Antibody Fv variants against Shufflon protein B

Target, Shufflon protein B from Enterobacteriaceae: MATAQATGWRFPGATATCPTGKRVTGGGGICTSRTGYIWLTRSFPSANNSWSAACDTTEDQNGSITVYAICQ

Starting Fv, numbered sequentially along each chain: VH: EVQLVQSGAEVKKPGSSVKVSCKASGGTFSRLSSSWVRQAPGQGLEWMGVIYPITGITNYAQKFQGRVTITADESTSTAYMELSSLRSEDTAVYYCARRGRVPGTRRYAHYWGQGTLVTVSS VL: NFMLTQPHSVSESPGKTVTISCTRSSGSFKGKSVQWYQQRPGSAPTTVIYDGDNRLSGVPDRFSGSIDSSSNSASLTISGLKTEDEADYYCQSFDSDLDVYVFGGGTKLTVL

Backbone model:
Amino acid sequence: MATAQATGWRFPGATATCPTGKRVTGGGGICTSRTGYIWLTRSFPSANNSWSAACDTTEDQNGSITVYAICQ
Amino acid sequence: EVQLVQSGAEVKKPGSSVKVSCKASGGTFSRLSSSWVRQAPGQGLEWMGVIYPITGITNYAQKFQGRVTITADESTSTAYMELSSLRSEDTAVYYCARRGRVPGTRRYAHYWGQGTLVTVSS
Amino acid sequence: NFMLTQPHSVSESPGKTVTISCTRSSGSFKGKSVQWYQQRPGSAPTTVIYDGDNRLSGVPDRFSGSIDSSSNSASLTISGLKTEDEADYYCQSFDSDLDVYVFGGGTKLTVL
Repeated sequence: MATAQATGWRFPGATATCPTGKRVTGGGGICTSRTGYIWLTRSFPSANNSWSAACDTTEDQNGSITVYAICQ
Repeated sequence: EVQLVQSGAEVKKPGSSVKVSCKASGGTFSRLSSSWVRQAPGQGLEWMGVIYPITGITNYAQKFQGRVTITADESTSTAYMELSSLRSEDTAVYYCARRGRVPGTRRYAHYWGQGTLVTVSS
Repeated sequence: NFMLTQPHSVSESPGKTVTISCTRSSGSFKGKSVQWYQQRPGSAPTTVIYDGDNRLSGVPDRFSGSIDSSSNSASLTISGLKTEDEADYYCQSFDSDLDVYVFGGGTKLTVL
């Protein structure tokens, strides 16, 4: 399983990329913020070996995302 | 469209407390944050604090820490601001500003109440 | 933490264009995290621009907002000035280090 993390203003997003020679077979993301006002808005395979996801905080704040790619 | 109606003007003695209400009505109501902002006579806008009603989390400006309490009652769509240990420099108009969804978009903006004058005099 | 600096007053003739600046003292504006509020005398503030450049419903299209990253400033531009535009204008942003809202000092617009 590959992971990627990002922090960003209102719309954090990241891409997790599988190790060389492996393909992505699934994925997801976890969104966090200080206030709890944050939602996962995109989650999708962005390449044969990558999973991308993004959050929307809906409030004026920073948020964080951890993206997971399940690799095989 | 969000309409915010605040409680009426108050005259208070030094050392007392005041609690101002801000009720949301009309349009699609959201549970997004509610902020309180004050404006002393002839002065600019001063942010006091915010509540995030779903989680109950609050954050206050350092100047008001320990004197301000912001609460929300979601069943009545009402936010409250209570300021204790009042002094003459607390004389101001107190505004609620509520974050709401802009119709026809996935974006958010502040909508303001009409203001509540609090006069602190001995 | 940072301050937002606005000119104390600006004036211009009806039909002309005015720009009100809002300069951030340190750090950069993050994304489009600037709001503009209009306050007519004796009235509550109302939102005219949110998220840097979006007009709220019912705000005339002669109002526009922008952010200039190179000068670390935001601007409210009002074209085709009308006497009804006389008001105080406040910019507002967010300090993500302290999790607080920051207001500019306000700008009094006079339409002569």

All structures and binding effects below were predicted by computation, and none was measured at the bench.

1. The starting design, as the first reference, received heavy H110W and light D99E. Heavy H110, in CDR-H3, had grazed target D60, and light D99, in CDR-L3, had formed a salt bridge with target R34. Engineered into the reference, the substitutions tightened predicted binding. Light E99 kept the salt bridge on a longer side chain, while heavy W110 made no lasting target contact. A backbone hydrogen bond to target Y37 passed from heavy R31 to heavy S30, and light D51 lost its salt bridge to target R10. The contacts did not explain the gain. Both substitutions were carried forward as the new reference.

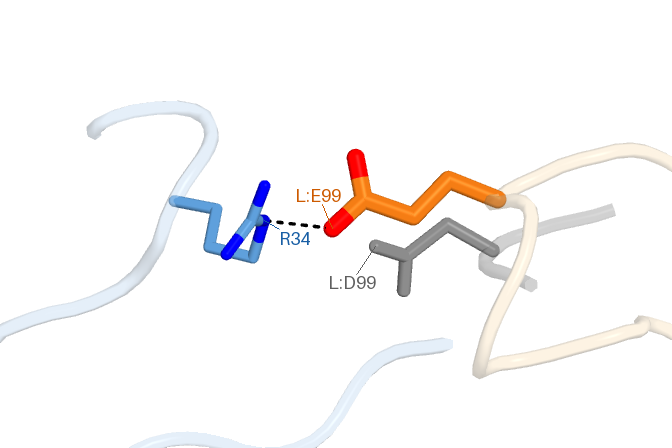
Light D99E beside target R34, with the old side chain in gray, the new one in orange and the target in blue. Each close-up shows one of several predicted models, with close polar atoms joined by dashes; the text follows the consensus of the predictions, so the two can differ.

2. Heavy R31Y was paired with heavy Y52L. Heavy R31, in CDR-H1, had only brushed target Y37, T58 and E59, whereas heavy Y52, in CDR-H2, had rested against target T35, Y37 and E59. The pair was worth a look, because it severely impaired modelled binding. Heavy L52 kept the same neighbours and heavy Y31 lay against target Y37, but heavy S30 and I54 lost their backbone hydrogen bonds to that tyrosine, and heavy T55 lost its bond to the target T35 backbone. Leucine may have supported these bonds less well than a flat aromatic ring.

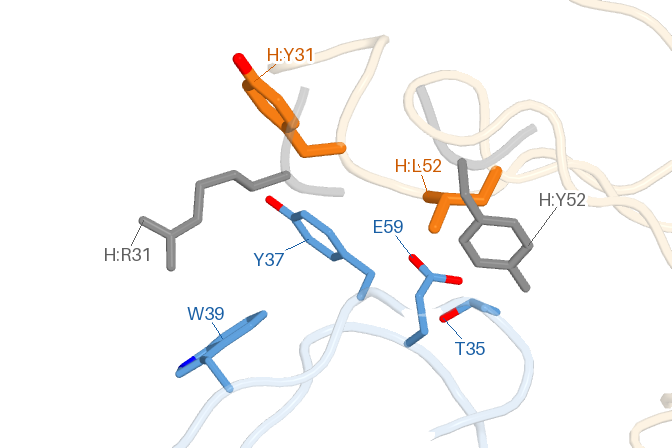
Heavy Y52L and R31Y with target T35, Y37, W39 and E59.

3. Heavy Y52W and I57Y enlarged two CDR-H2 side chains. The tyrosine had contacted target T35, Y37 and E59, and the isoleucine had leaned on target T35. What the substitutions did to predicted binding was weaken it greatly. The complex could not be modelled with confidence, so no new contacts could be read. Two larger rings may have crowded the loop around target T35.

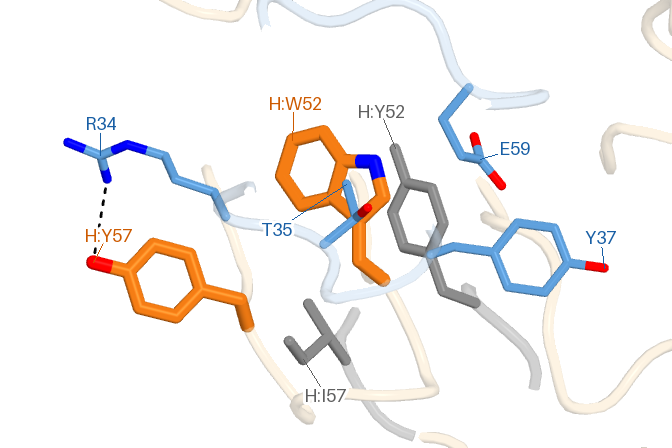
Heavy Y52W and I57Y with target R34, T35, Y37 and E59.

4. Heavy I57D was combined with light F94N. Heavy I57 had covered target T35, and light F94, in CDR-L3, had lain against target W9 and D60. Built into the reference, the pair loosened computed binding. Heavy D57 scarcely reached target T35, and heavy T55 lost its hydrogen bond there. Light N94 bonded to the backbone of target D60 but no longer covered target W9. New polar contacts, including a backbone hydrogen bond from heavy R106 to target R10, apparently did not repay the lost nonpolar packing.

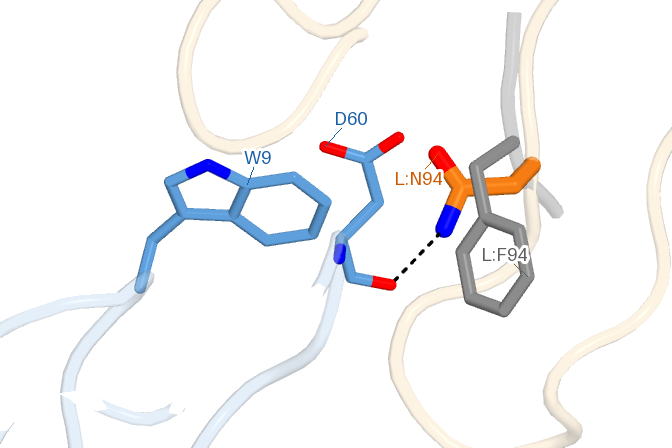
Light F94N with target W9 and D60.

5. Heavy I57T was made alongside light E99D, a return to the starting residue. The isoleucine had touched target T35, and the glutamate had paired with target R34. This variant was worth a look, because it left predicted binding about where it was. Heavy T57 still sat against target T35, and light D99 kept the salt bridge. Threonine, branched at the beta carbon like isoleucine, probably offered a similar surface, and either acid seemed able to serve the arginine. The reference was retained.

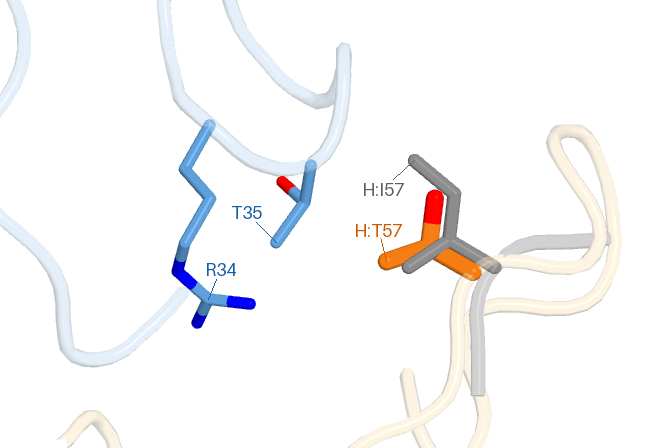
Heavy I57T with target R34 and T35.

6. Heavy Y52L and I57Q replaced the ring that had met target T35, Y37 and E59 and the branched side chain beside target T35. Their effect on modelled binding was to weaken it sharply. No reliable binding geometry emerged. Losing the ring while making its neighbour flexible and polar may have left CDR-H2 without a well-shaped surface for this target loop.

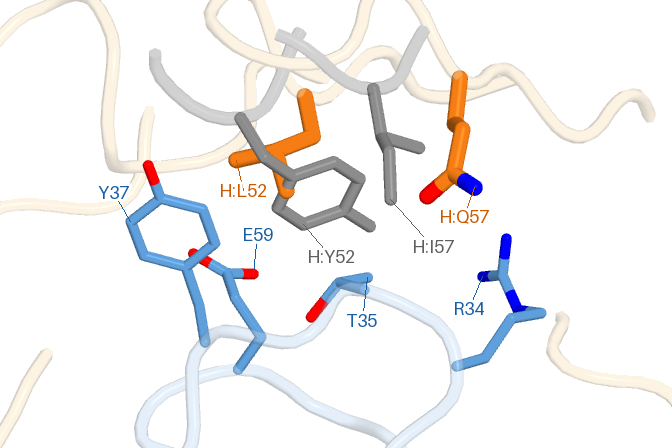
Heavy Y52L and I57Q with target R34, T35, Y37 and E59.

7. Heavy P53Y, in CDR-H2, was paired with heavy Y108S, in CDR-H3. The proline had grazed target Y37, and the tyrosine had rested on target R10 and T58. Introduced into the reference, the substitutions loosened predicted binding. Heavy Y53 found no stable contact, and heavy S108 only brushed target E59. The Fv shifted, bringing heavy Y52 into a hydrogen bond with target R34 while heavy S33 lost its bonds to target E59. Either the missing aromatic surface or the loss of proline's restraint on the loop could have caused the move.

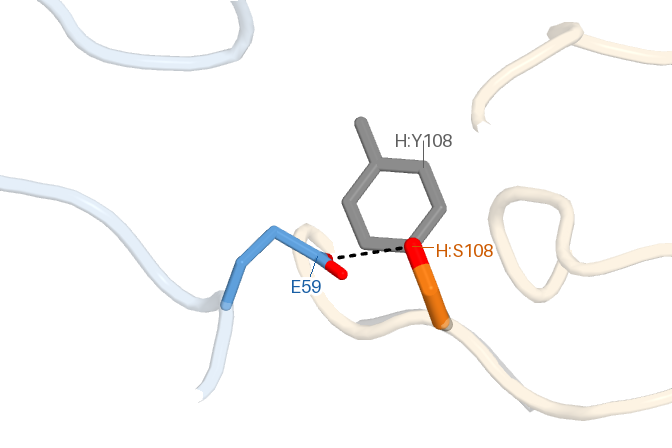
Heavy Y108S near target E59, with the old binder laid onto the new pose.

8. Tryptophans were introduced by heavy L32W and R99W. Heavy L32, in CDR-H1, had lightly touched target Y37, T58 and E59. Heavy R99, in CDR-H3, had formed salt bridges with target E59 and D60 and a hydrogen bond to the target T58 backbone, despite lying near the like charge of target R10. The variant merited a look, because it greatly impaired computed binding. The Fv could not be placed confidently. A likely cost was removing the positive charge facing the acidic loop, although added bulk at heavy position 32 could also have interfered.

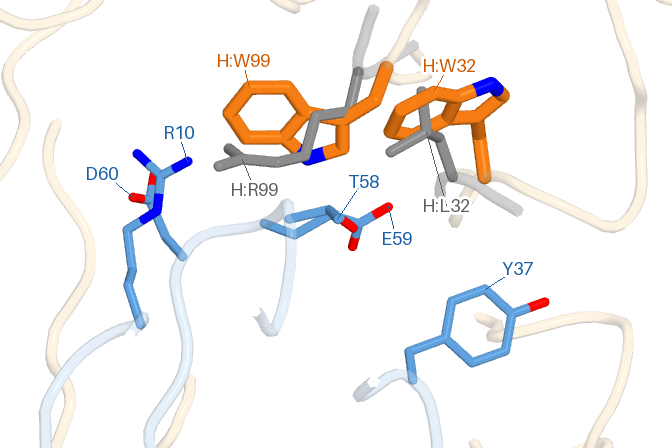
Heavy R99W and L32W with target R10, Y37, T58, E59 and D60.

9. Heavy I57S was combined with light G31A. The isoleucine had leaned on target T35, and the glycine, in CDR-L1, had skimmed target W9. What the pair did to predicted binding was weaken it severely. Heavy S57 hydrogen-bonded to target R34, and light A31 made a backbone hydrogen bond to target W9. However, target Y37 lost its packing with heavy Y52 and its backbone bonds with heavy S30 and I54. The new bonds may have come at the expense of a more valuable arrangement around that tyrosine.

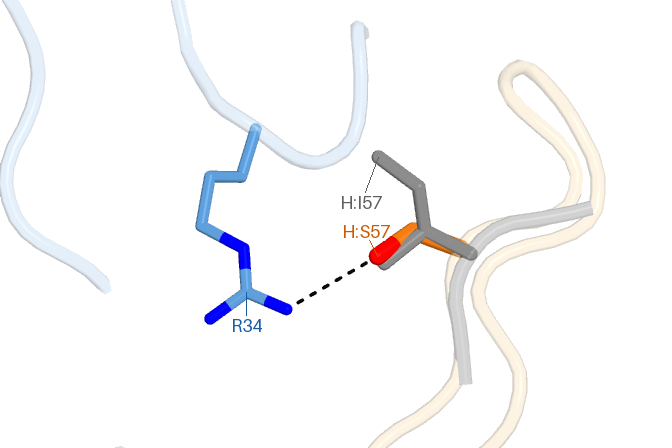
Heavy I57S near target R34, with the old binder laid onto the new pose.

10. Heavy Y52V and light F94R removed an aromatic ring from each chain. The tyrosine had contacted target T35, Y37 and E59, and the phenylalanine target W9 and D60. Engineered into the reference, they loosened modelled binding by a wide margin. No dependable structure of the complex was obtained. Valine was probably too short to span the tyrosine's partners, and arginine may have suited target W9 poorly even with an acid nearby.

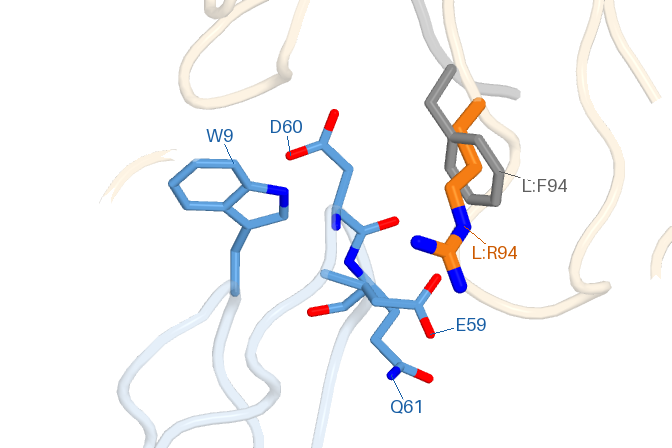
Light F94R with target W9, E59, D60 and Q61.

11. Light G31L and S33G changed two CDR-L1 residues that had each made marginal contact with target W9. They were worth a look, because together they impaired predicted binding. Light L31 still only grazed the tryptophan, and light G33 had no persistent contact. These small differences explained little, though relocating a glycine could have altered the loop's preferred shape.

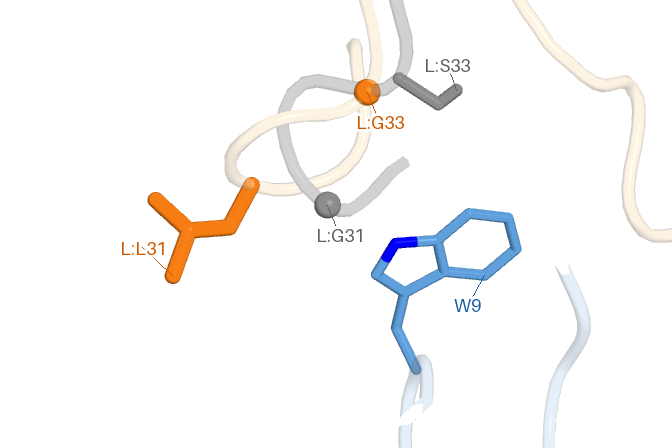
Light S33G and G31L with target W9.

12. Heavy Y52L was paired with light E99Q. The tyrosine had lain against target T35, Y37 and E59, and the glutamate had formed a salt bridge with target R34. What these substitutions did to computed binding was weaken it greatly. The placement of the Fv was too uncertain to assign contacts. Neutral glutamine could not have kept the salt bridge, but its share of the loss was unclear, since the other variants carrying heavy L52 had also fared very poorly.

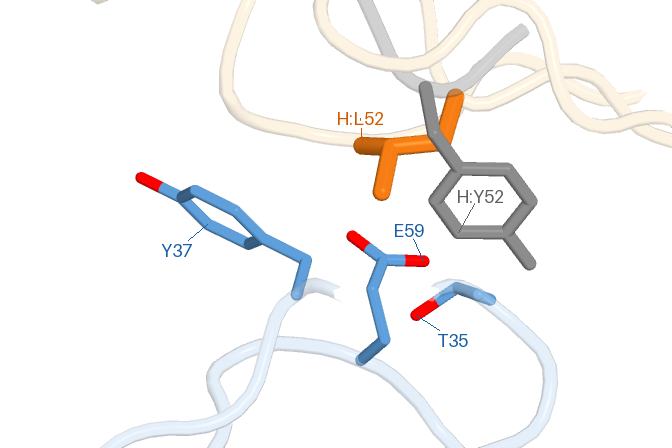
Heavy Y52L with target T35, Y37 and E59.

13. Heavy Y52H was made with light S96D. Heavy Y52 had spanned target T35, Y37 and E59, and light S96, in CDR-L3, had just reached target W9. Placed in the reference, the pair sharply loosened predicted binding. Heavy H52 kept the tyrosine's partners and light D96 settled against target W9, so the contacts gave no clear explanation. The smaller, more polar ring may have packed less well, or the aspartate may have paid a price for shedding water beside the indole.

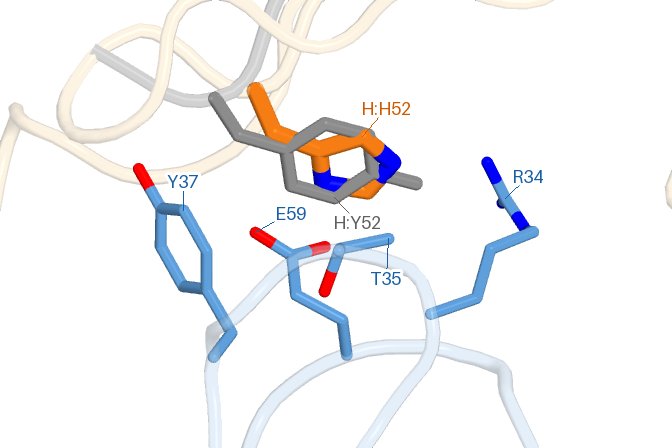
Heavy Y52H with target R34, T35, Y37 and E59.

14. Heavy I57Q was combined with heavy R99H. The isoleucine had rested on target T35, and the arginine had engaged target T58, E59 and D60. The combination deserved a look, because it severely impaired modelled binding. It yielded no trustworthy geometry. Histidine, shorter than arginine and mostly neutral, probably could not sustain the salt bridges, although the glutamine may also have contributed.

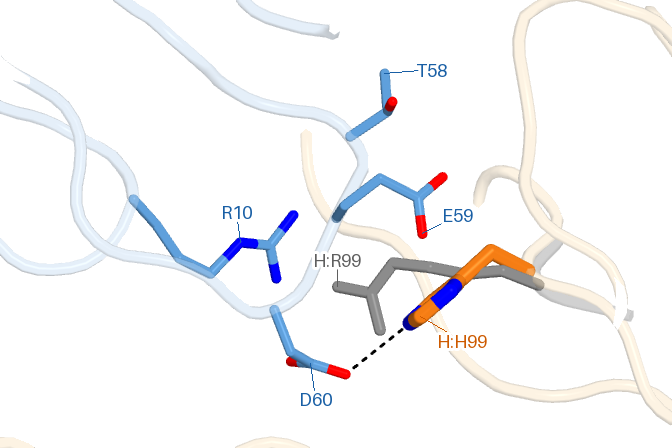
Heavy R99H with target R10, T58, E59 and D60.

15. Heavy S34A, in CDR-H1, was paired with light N54Y, in CDR-L2. Neither original residue had made lasting contact with the target. What the substitutions did to predicted binding was strengthen it. Neither new residue made steady contact either, but heavy L32 now lay against target Y37 and heavy I54 against target W39. The backbone hydrogen bond to target Y37 returned from heavy S30 to heavy R31. The benefit was probably indirect, perhaps through loop positioning, and could not be assigned to either substitution. Both were carried forward.

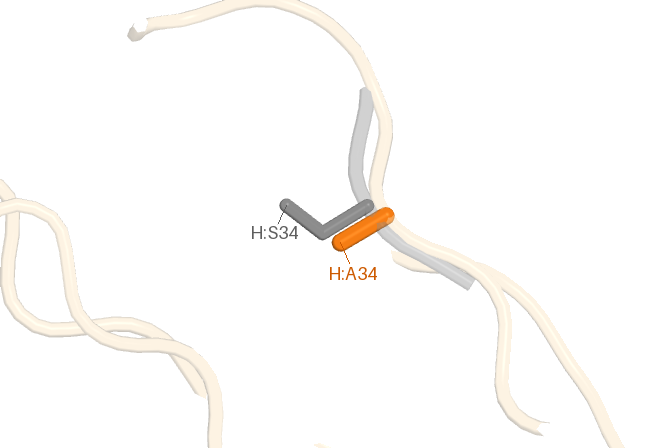
Heavy S34A, with no target residue close enough to be drawn.

The best design was variant 15, carrying heavy S34A and H110W with light N54Y and D99E. It was predicted to bind far better than the start, with moderate confidence in the modelled interface.

Final sequence: VH: EVQLVQSGAEVKKPGSSVKVSCKASGGTFSRLSASWVRQAPGQGLEWMGVIYPITGITNYAQKFQGRVTITADESTSTAYMELSSLRSEDTAVYYCARRGRVPGTRRYAWYWGQGTLVTVSS VL: NFMLTQPHSVSESPGKTVTISCTRSSGSFKGKSVQWYQQRPGSAPTTVIYDGDYRLSGVPDRFSGSIDSSSNSASLTISGLKTEDEADYYCQSFDSDLEVYVFGGGTKLTVL

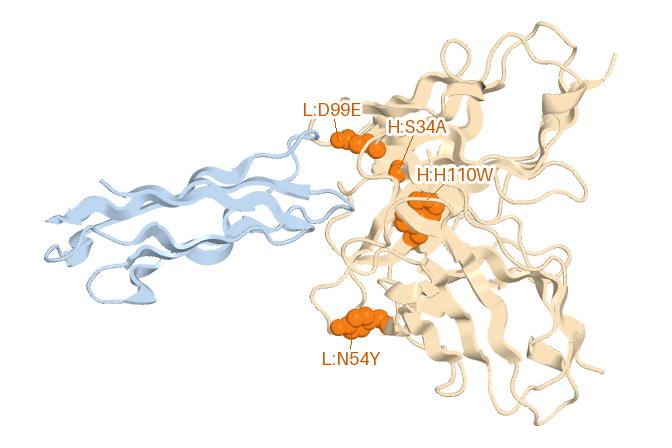
The final complex, with the target in pale blue, the binder in pale orange and side chains that differ from the start as orange spheres.

Because every variant carried two substitutions, the preferences at single positions remained inferences. Along target T35 to W39, the predictions favored tyrosine at heavy 52, a beta-branched isoleucine or threonine at heavy 57, and intact packing and hydrogen bonds from heavy I54 and T55. At target T58 to D60, they favored arginine at heavy 99, supported by hydrogen bonds from heavy S33 and light Y101 and by the ring of heavy Y108. The light chain did best with phenylalanine at 94 against target W9 and either acid at 99 facing target R34.

The predictions disfavored every variant that replaced heavy Y52 or R99, as well as those that traded nonpolar packing for new hydrogen bonds or gave up light G31. The predicted gains came from variants that preserved this core chemistry and changed residues around its edge.